The binder covers a face of ATP synthase F1 subunit epsilon, from an unclassified Veillonella, where β-strands and their connecting loops present hydrophobic side chains interspersed with arginines. The binder is a nanobody, numbered sequentially along its chain, as is the target. All structures and binding outcomes described here are computed predictions, not measurements.

Target sequence: MSEGKTMHLDVITPDKKAFSGEVKFVVVRTELGELGILPRHADLVAALEIAPLRIDLPDGTRQFMANFGGFMEIKNNVITIVTPNCELPDESTKTVPNALKHVRKNV

Starting binder sequence: QVQLVESGGGLVQSGDSLRLSCTASGRSISDFLLGWYRQAPGKRRELVADIGTAGMTNYADSVKGRFTISRDNTKDTVYLQMNSLKPEDTAVYYCNAFTMDTVEDYWGKGTQVTVSS

The two are predicted to dock like this:
């Protein structure tokens, strides 16, 4: 039973939902700084920076994604992130901070 | 590397207040998301409150209106003011510092809070 302990997160890119599911905590870097989000957070709209996105799942695991901007809406215990790109690290980048550095070198 | 040391725990009665402190050494806390977690016997560790790098606060439902998190970056210290304590607040309270720059976090060793009826 997820009563009062979870919220729903959608991370939407032009191609797909990069994440969709129940979560217990989210950390984002916004125009307002780094922000932690617990279930039943007050409604909010914020622009997102290019930074990691942290997702804590109900089973206790943490997931990180490289988020490349966009916007976040929190409404009625649902977090919706609309972003140009959000991706997991791969073998060549290994970590989310390295994935973000890859974008900067592509001028 | 960051070391976090909590203080201010103790034994109090229902309705009392306590103030927890957590002092960091090794790095400035200004770039960290700071939080207080707690773990009661036989339960999983849960986030109680956190405070963002720009000062935005976030609380678990069970403590809203009773607990206040704050930070003093000049002293490298995060605080948890706990008012109107209840027996169900009994737990070990842990300080946490997290940074998105390296996706690393640091934990204190915890401080015991016991609230008797």
């Amino acid at each position: 039973m997820s009563e009062g302990k979870t919220m729903h997160l959608d991370v939407i890119t032009p191609d797909k939902k990069a994440f969709s599911g129940e979560v217990k905590f989210v950390v984002v870097r916004t125009e307002l700084g780094e922000l932690g989000i617990l279930p039943r957070h007050a409604d909010l709209v914020a622009a997102l920076e290019i930074a990691p996105l942290r997702i804590d799942l109900p089973d206790g695991t943490r997931q990180f994604m490289a988020n490349f901007g966009g916007f976040m809406e929190i409404k009625n215990n649902v977090i919706t992130i609309v972003t140009p790109n959000c991706e997991l690290p791969d073998e060549s980048t290994k970590t989310v901070p390295n994935a973000l550095k890859h974008v900067r070198k592509n001028v | 590397q960051v070391q976090l040391v909590e203080s201010g725990g103790g034994l109090v009665q229902s309705g009392d207040s306590l103030r927890l402190s957590c002092t960091a050494s090794g790095r400035s806390i200004s770039d960290f998301l700071l939080g207080w977690y707690r773990q009661a016997p036989g339960k999983r560790r849960e986030l109680v409150a956190d405070i963002g790098t720009a000062g935005m606060t976030n609380y678990a439902d069970s403590v809203k209106g009773r607990f206040t998190i704050s930070r003093d970056n000049t002293k490298d210290t995060v605080y948890l003011q706990m008012n109107s304590l209840k027996p169900e607040d009994t737990a070990v309270y842990y300080c946490n510092a997290f940074t998105m720059d390296t996706v690393e976090d640091y934990w204190g060793k915890g401080t015991q809070v016991t609230v008797s009826s």

In the starting model, the binder's CDR1 touches target Val27, while CDR2 runs along target residues Glu34 to Leu38. CDR3 lies against the target's Pro52, Arg54 and Phe64 and forms salt bridges with its Arg29 and Arg62. The framework also participates, with binder Leu47 against target Phe25 and Leu38, and binder Asp61 paired with target Arg40. Each variant is made from, and compared with, the best design so far, called the baseline.

The first variant combines Phe32Leu and Leu33Phe in CDR1. Binder Phe32 has no persistent target contact, whereas Leu33 rests on target Val27. The pair likely makes a much poorer binder than the baseline. No reliable bound arrangement emerges. A phenyl ring may be too bulky at position 33, although loss of Phe32 could also disturb the loop.

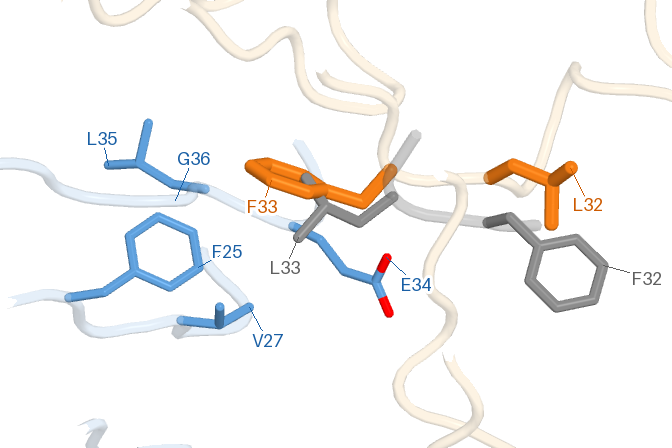
Leu33Phe and Phe32Leu near target Phe25, Val27 and Glu34 to Gly36, with old side chains in gray, new ones in orange and target residues in blue. Each close-up shows one of several predicted models, with close polar atoms joined by dashes; the text goes by what most predictions agree on, which may be fewer bonds.

Phe98Tyr adds a hydroxyl to a CDR3 ring that lies against target Arg54 and Phe64. With it in place, the binder is predicted to underperform the baseline. Its position on the target becomes uncertain, perhaps because the hydroxyl is awkward to accommodate in this version of the interface.

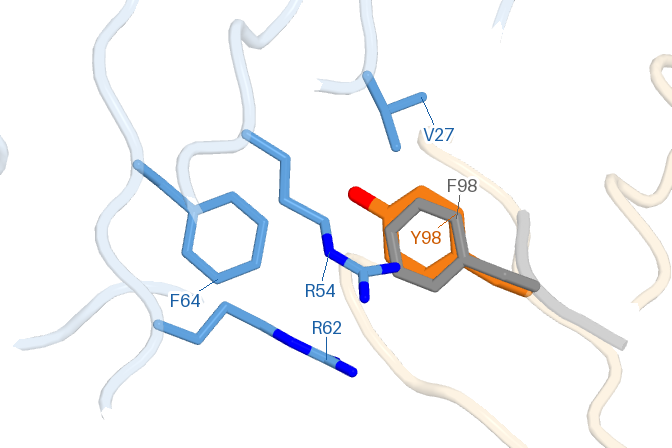
Phe98Tyr with target Val27, Arg54, Arg62 and Phe64.

Asp101Ile replaces a CDR3 carboxylate that pairs with target Arg29 but also sits near the like-charged target Glu34. The change rates as a large loss for predicted binding, and the complex is no longer well defined. Isoleucine cannot form a salt bridge, and that cost plausibly outweighs any relief of repulsion.

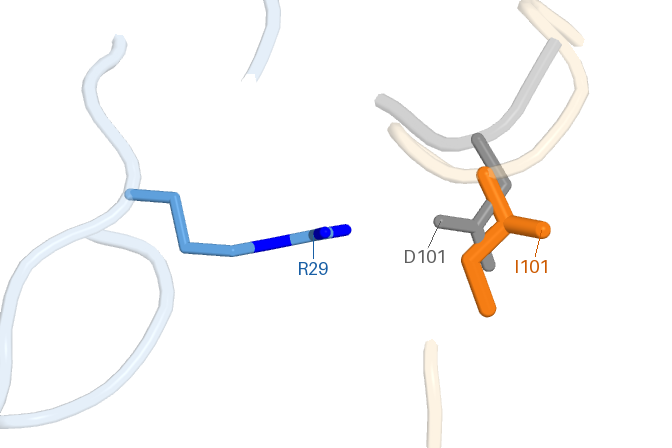
Asp101Ile, superimposed on the baseline pose, beside target Arg29.

Asp50Gln alters a CDR2 residue that sits against target Phe25. The binder bearing it is expected to engage the target far less tightly than the baseline does. It has no dependable placement, which may mean that the longer side chain does not fit or that the lost charge matters.

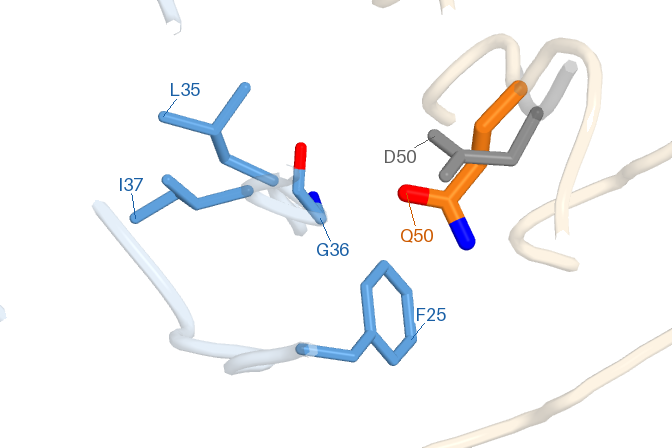
Asp50Gln with target Phe25, Leu35, Gly36 and Ile37.

Ala54Glu in CDR2 is tested with Asp105Glu in CDR3. Binder Ala54 only grazes target Leu32, and Asp105 forms a salt bridge with target Arg62. Together the changes leave predicted affinity higher, and both enter the baseline. Glu54 now lies against target Leu32 and Gly33, and Glu105 keeps the Arg62 bridge, while binder Arg44 loses its hydrogen bond to the target Asp59 backbone. Fuller coverage of the target loop may explain the gain, but the two contributions cannot be separated.

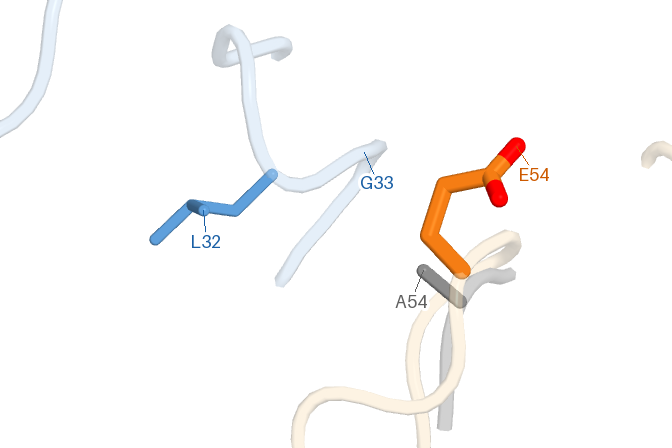
Ala54Glu beside target Leu32 and Gly33.

Thr53Ala shortens a CDR2 residue that hydrogen-bonds to the backbone of target Glu34 through both its side chain and its main chain. The result is likely a much poorer binder than the baseline, with no settled binding mode. Alanine lacks the hydroxyl, which suggests that this group helps hold CDR2 against the target strand.

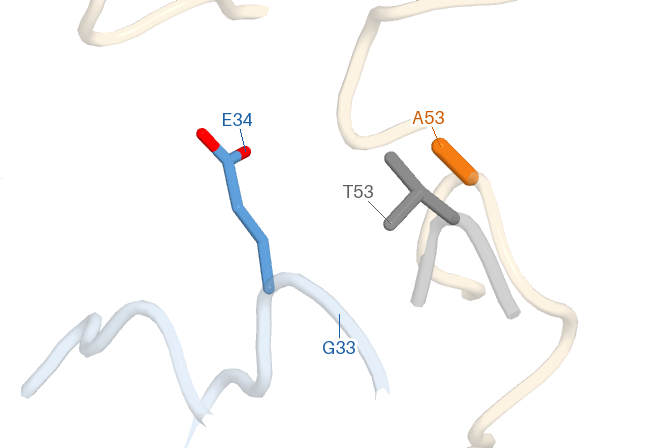
Thr53Ala beside target Gly33 and Glu34.

Asn58Ala removes a CDR2 amide that hydrogen-bonds to the backbone of target Gly36 and Leu38 and contacts the stretch from Gly36 to Leu38. With this change, the binder is predicted to outbind the baseline by a wide margin, and it is carried forward. Ala58 retains only the contact with Leu38. Binder Asp50 now reaches target Gly36, and binder Leu33 trades target Leu35 for Phe25. The smaller residue probably lets its neighbors seat better, which would be worth more than the asparagine's hydrogen bonds.

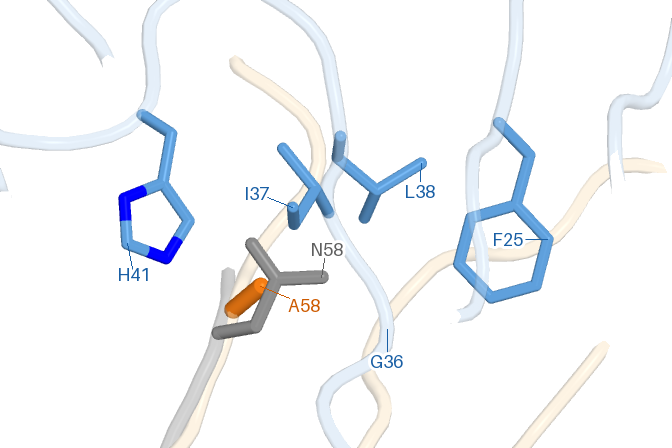
Asn58Ala with target Phe25, Gly36, Ile37, Leu38 and His41.

The next variant joins Glu54Leu with Phe98Tyr. Binder Glu54 contacts target Leu32 and Gly33, and Phe98 contacts target Arg54 and Phe64. The combination is neutral for predicted binding, so the baseline stands. Leu54 covers the same loop residues, suggesting that side-chain bulk can supply this contact without a charge. Tyr98 keeps Arg54 but loses Phe64, and binder Leu33 leaves target Phe25. The earlier penalty for tyrosine may depend on its surroundings, or Leu54 may offset it.

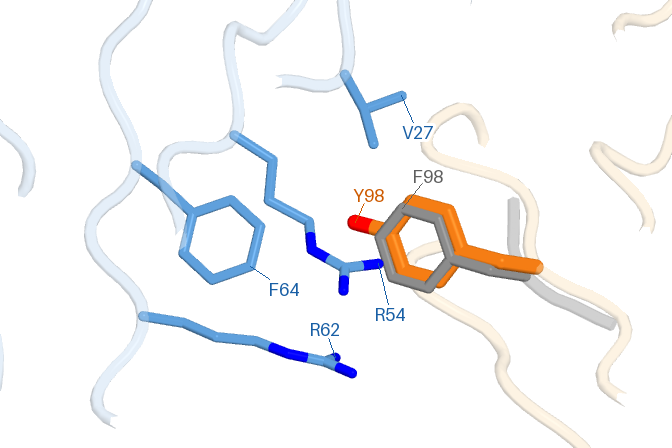
Phe98Tyr among target Val27, Arg54, Arg62 and Phe64.

Phe98Asp and Asp101Leu alter two CDR3 residues, the ring against target Arg54 and Phe64 and the acid paired with target Arg29. The binder bearing them is expected to engage the target far less tightly than the baseline does. The prediction cannot place it with any certainty. Aromatic packing and a salt bridge are removed at once, and either loss could be responsible.

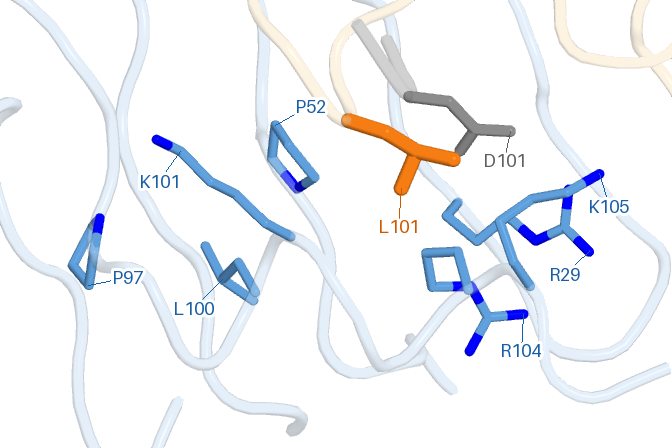
Asp101Leu with target Arg29, Pro52, Pro97, Leu100, Lys101, Arg104 and Lys105.

Met100Trp is paired with Asp101Gln. Binder Met100 nestles among target Val27, Pro52, Leu53, Arg54 and Phe64, next to the bridge between Asp101 and target Arg29. These changes appear to leave predicted affinity much lower, and no convincing complex forms. A rigid indole may not fit where flexible methionine does, and glutamine also gives up the neighboring charge.

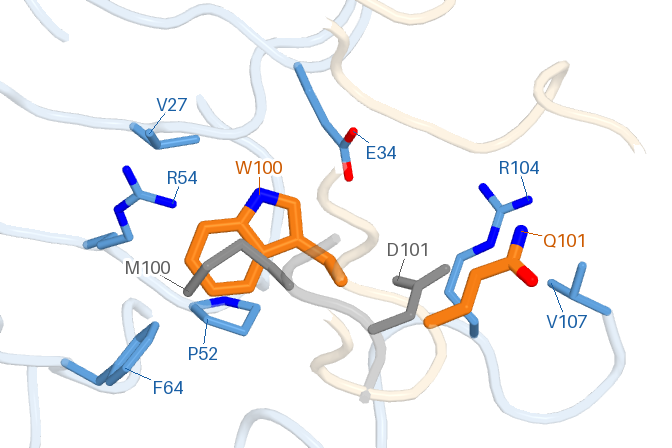
Met100Trp and Asp101Gln with target Val27, Glu34, Pro52, Arg54, Phe64, Arg104 and Val107.

Leu33Ala is combined with Glu54Leu. Binder Leu33 contacts target Phe25, Val27 and Gly36, while Glu54 lies on target Leu32 and Gly33. The variant is likely a much poorer binder than the baseline, and its docking is unresolved. Because Leu54 is tolerated alongside Tyr98, suspicion falls on Ala33, which would leave a hydrophobic patch uncovered, though it is not tested alone.

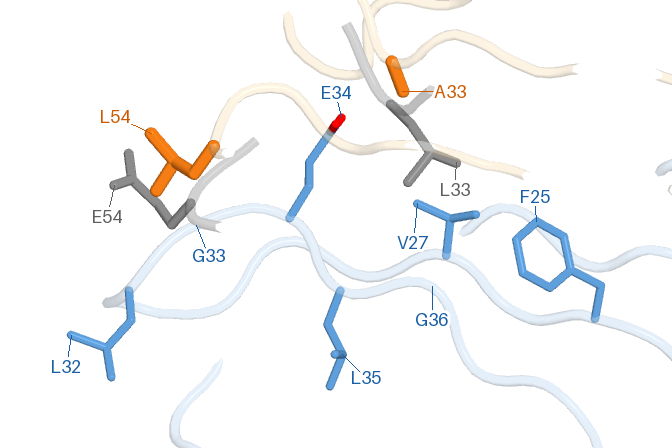
Leu33Ala and Glu54Leu with target Phe25, Val27 and Leu32 to Gly36.

Met56Leu in CDR2 accompanies Thr99Asp in CDR3. Binder Met56 rests on target Leu35, and Thr99 only brushes target Glu34. With both changes in place, the binder is predicted to outbind the baseline and replaces it. Leu56 covers target Leu32 and Gly33 as well as Leu35, whereas Asp99 makes no lasting contact. The broader packing is a plausible source of the gain, although an indirect effect of Asp99 is not excluded.

The surrounding contacts shift too. Binder Leu33 moves from target Gly36 to Glu34, and binder Arg44 bonds to the target Pro58 backbone. Binder Thr53 gives up some hydrogen bonding with target Glu34 and gains a bond to Arg29. In this baseline, target Arg29 pairs with binder Glu54, and binder Asp101 pairs with target Arg104.

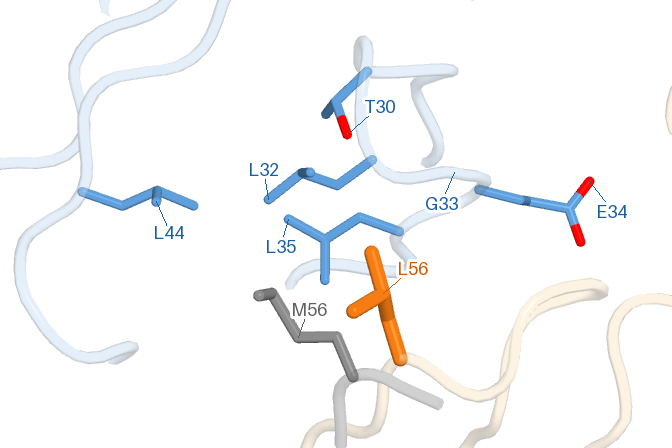
Met56Leu with target Thr30, Leu32 to Leu35 and Leu44.

Asp50Thr changes the CDR2 residue that now contacts target Phe25 and Gly36. It counts as a loss for predicted binding. Thr50 keeps both contacts, so local packing does not explain the result. Elsewhere, binder Asp101 regains target Arg29, but Thr53 loses its bonds to Arg29 and Glu34, and Leu33 loses Glu34. Given the glutamine result, aspartate may help position the surrounding loops.

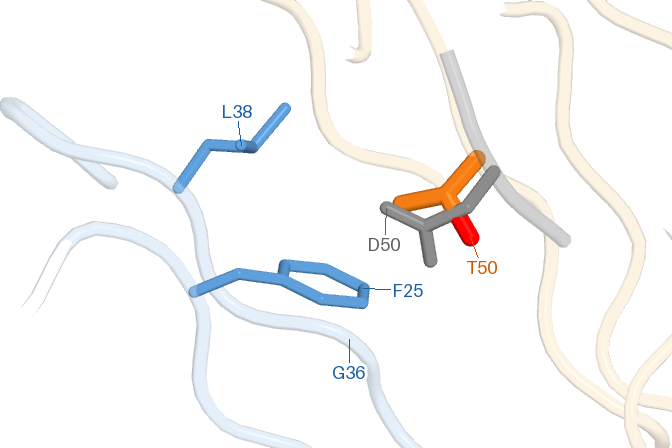
Asp50Thr with target Phe25, Gly36 and Leu38.

Ala58Leu enlarges a CDR2 residue that makes only light contact with target Gly36, Leu38 and His41. The binder bearing it is expected to engage the target far less tightly than the baseline does. No credible bound orientation is found. As alanine also outperforms asparagine, there is probably little room here, even for a hydrophobic side chain.

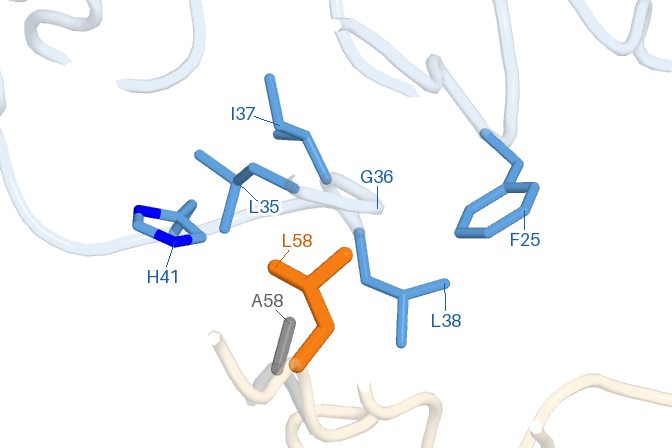
Ala58Leu, superimposed on the baseline pose, with target Phe25, Leu35 to Leu38 and His41.

Leu33Gln is tested with Glu54Ser. Binder Leu33 sits on target Phe25, Val27 and Glu34, while Glu54 bridges to target Arg29, contacts Gly33 and bonds to the Glu34 backbone. The changes appear to leave predicted affinity much lower. Both new residues merely skim the target, and binder Thr53 loses its hydrogen bonds to Arg29 and Glu34. New contacts elsewhere, including a bond from binder Tyr37 to target Arg54, evidently do not compensate. Poorer hydrophobic packing and the missing salt bridge may both contribute.

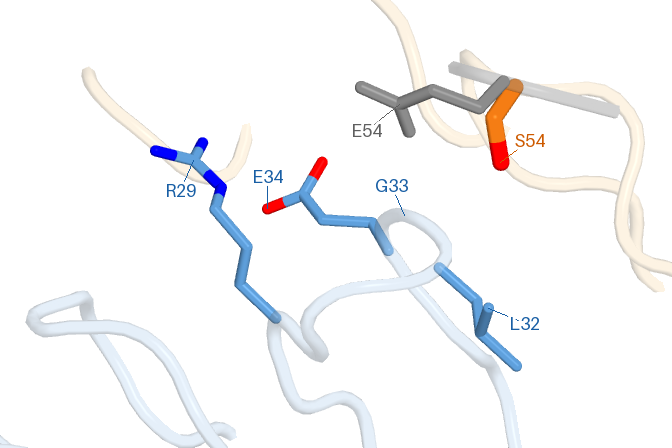
Glu54Ser with target Arg29, Leu32, Gly33 and Glu34.

Ala58Arg puts a long, charged side chain at the CDR2 site bordering target Gly36, Leu38 and His41. This is likely a much poorer binder than the baseline, and it cannot be reliably positioned. Since leucine fares similarly, crowding is a simpler explanation than charge.

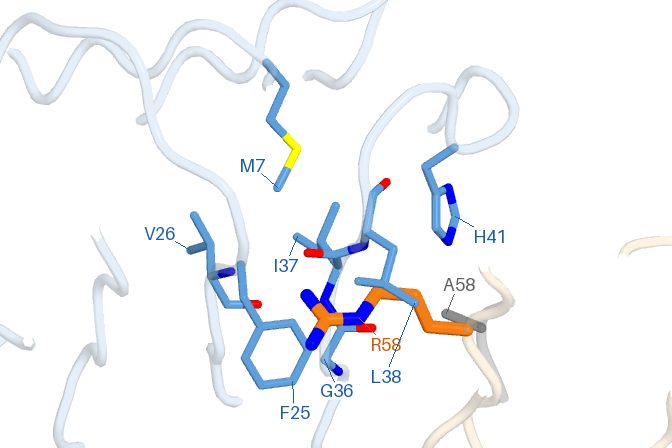
Ala58Arg, superimposed on the baseline pose, with target Met7, Phe25, Val26, Gly36 to Leu38 and His41.

Leu56Tyr is combined with Asp101Ser. Binder Leu56 covers target Leu32, Gly33 and Leu35, and Asp101 pairs with target Arg104. With these changes, the binder is predicted to underperform the baseline. Tyr56 retains only Leu35, and Ser101 has no stable partner. Binder Val103 picks up target Val96, but Leu33 and Thr53 lose contacts with target Glu34, and Arg44 releases the target Pro58 backbone. Narrower loop coverage and the lost salt bridge are both plausible causes.

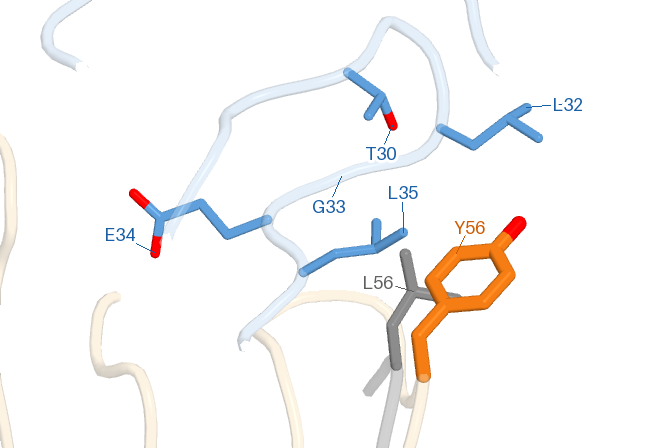
Leu56Tyr with target Thr30 and Leu32 to Leu35.

Gly52Arg in CDR2 is paired with Glu105Ile in CDR3. Binder Gly52 lies just within reach of target Glu34, and Glu105 bridges to target Arg62. The pair rates as a large loss for predicted binding, leaving the binding mode undetermined. Arginine may crowd the loop despite the acid nearby, and isoleucine cannot maintain the salt bridge, but neither effect is isolated.

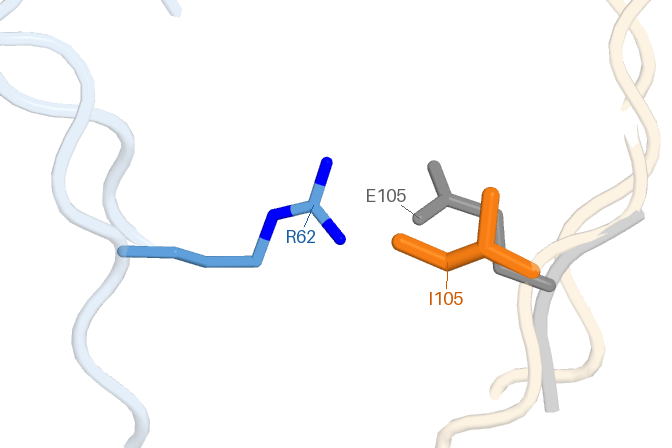
Glu105Ile, superimposed on the baseline pose, beside target Arg62.

Thr53Ile and Asp101Ala replace two polar residues. Binder Thr53 hydrogen-bonds to target Arg29 and Glu34, and Asp101 pairs with target Arg104. The binder bearing both changes is expected to engage the target far less tightly than the baseline does. No well-supported complex results. Removing the hydroxyl or the carboxylate is costly in earlier single changes, so both losses may matter here.

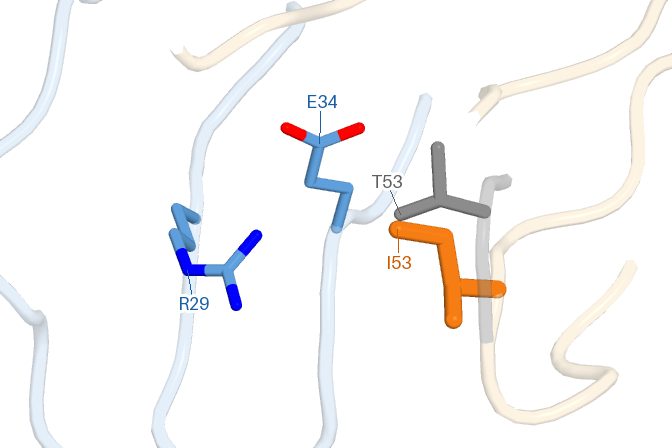
Thr53Ile beside target Arg29 and Glu34.

The best design overall carries Ala54Glu, Met56Leu, Asn58Ala, Thr99Asp and Asp105Glu. It is predicted to bind much better than the starting binder, and its interface is modelled with confidence.

Final binder sequence: QVQLVESGGGLVQSGDSLRLSCTASGRSISDFLLGWYRQAPGKRRELVADIGTEGLTAYADSVKGRFTISRDNTKDTVYLQMNSLKPEDTAVYYCNAFDMDTVEEYWGKGTQVTVSS

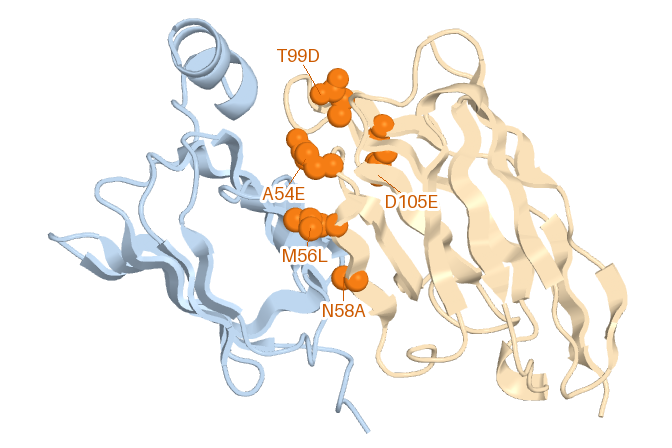
The final complex, with the target in pale blue, the binder in pale orange and side chains that differ from the start as orange spheres.

The predictions favor a binder that covers this target's hydrophobic patches with closely fitted side chains. Leucine at binder position 33 suits target Phe25 and Val27, and leucine at 56 suits Leu32, Gly33 and Leu35. In CDR3, Phe98 and Met100 together cover target Val27, Pro52, Arg54 and Phe64, with tyrosine at 98 tolerated in only one setting. Position 58 does best when small: alanine there is the only single change that improves predicted binding. Binder Leu47, Asp61 and Val103 also contact the target but are not varied.

Around this packing, the predictions favor a hydroxyl at binder position 53, aspartate at 50, and acids facing the target's arginines: Glu54 toward Arg29, Asp101 toward Arg104 and Glu105 toward Arg62. Support is strongest for Asp101, since every variant that replaces it fares worse, while the roles of Glu54 and Glu105 rest on paired changes. The predictions argue against bulk at 58, loss of the Thr53 hydroxyl and neutral replacements for Asp50 or Asp101. Less directly, they also discourage large residues at 52 and 100, tyrosine at 56, and small, polar or aromatic substitutes for Leu33.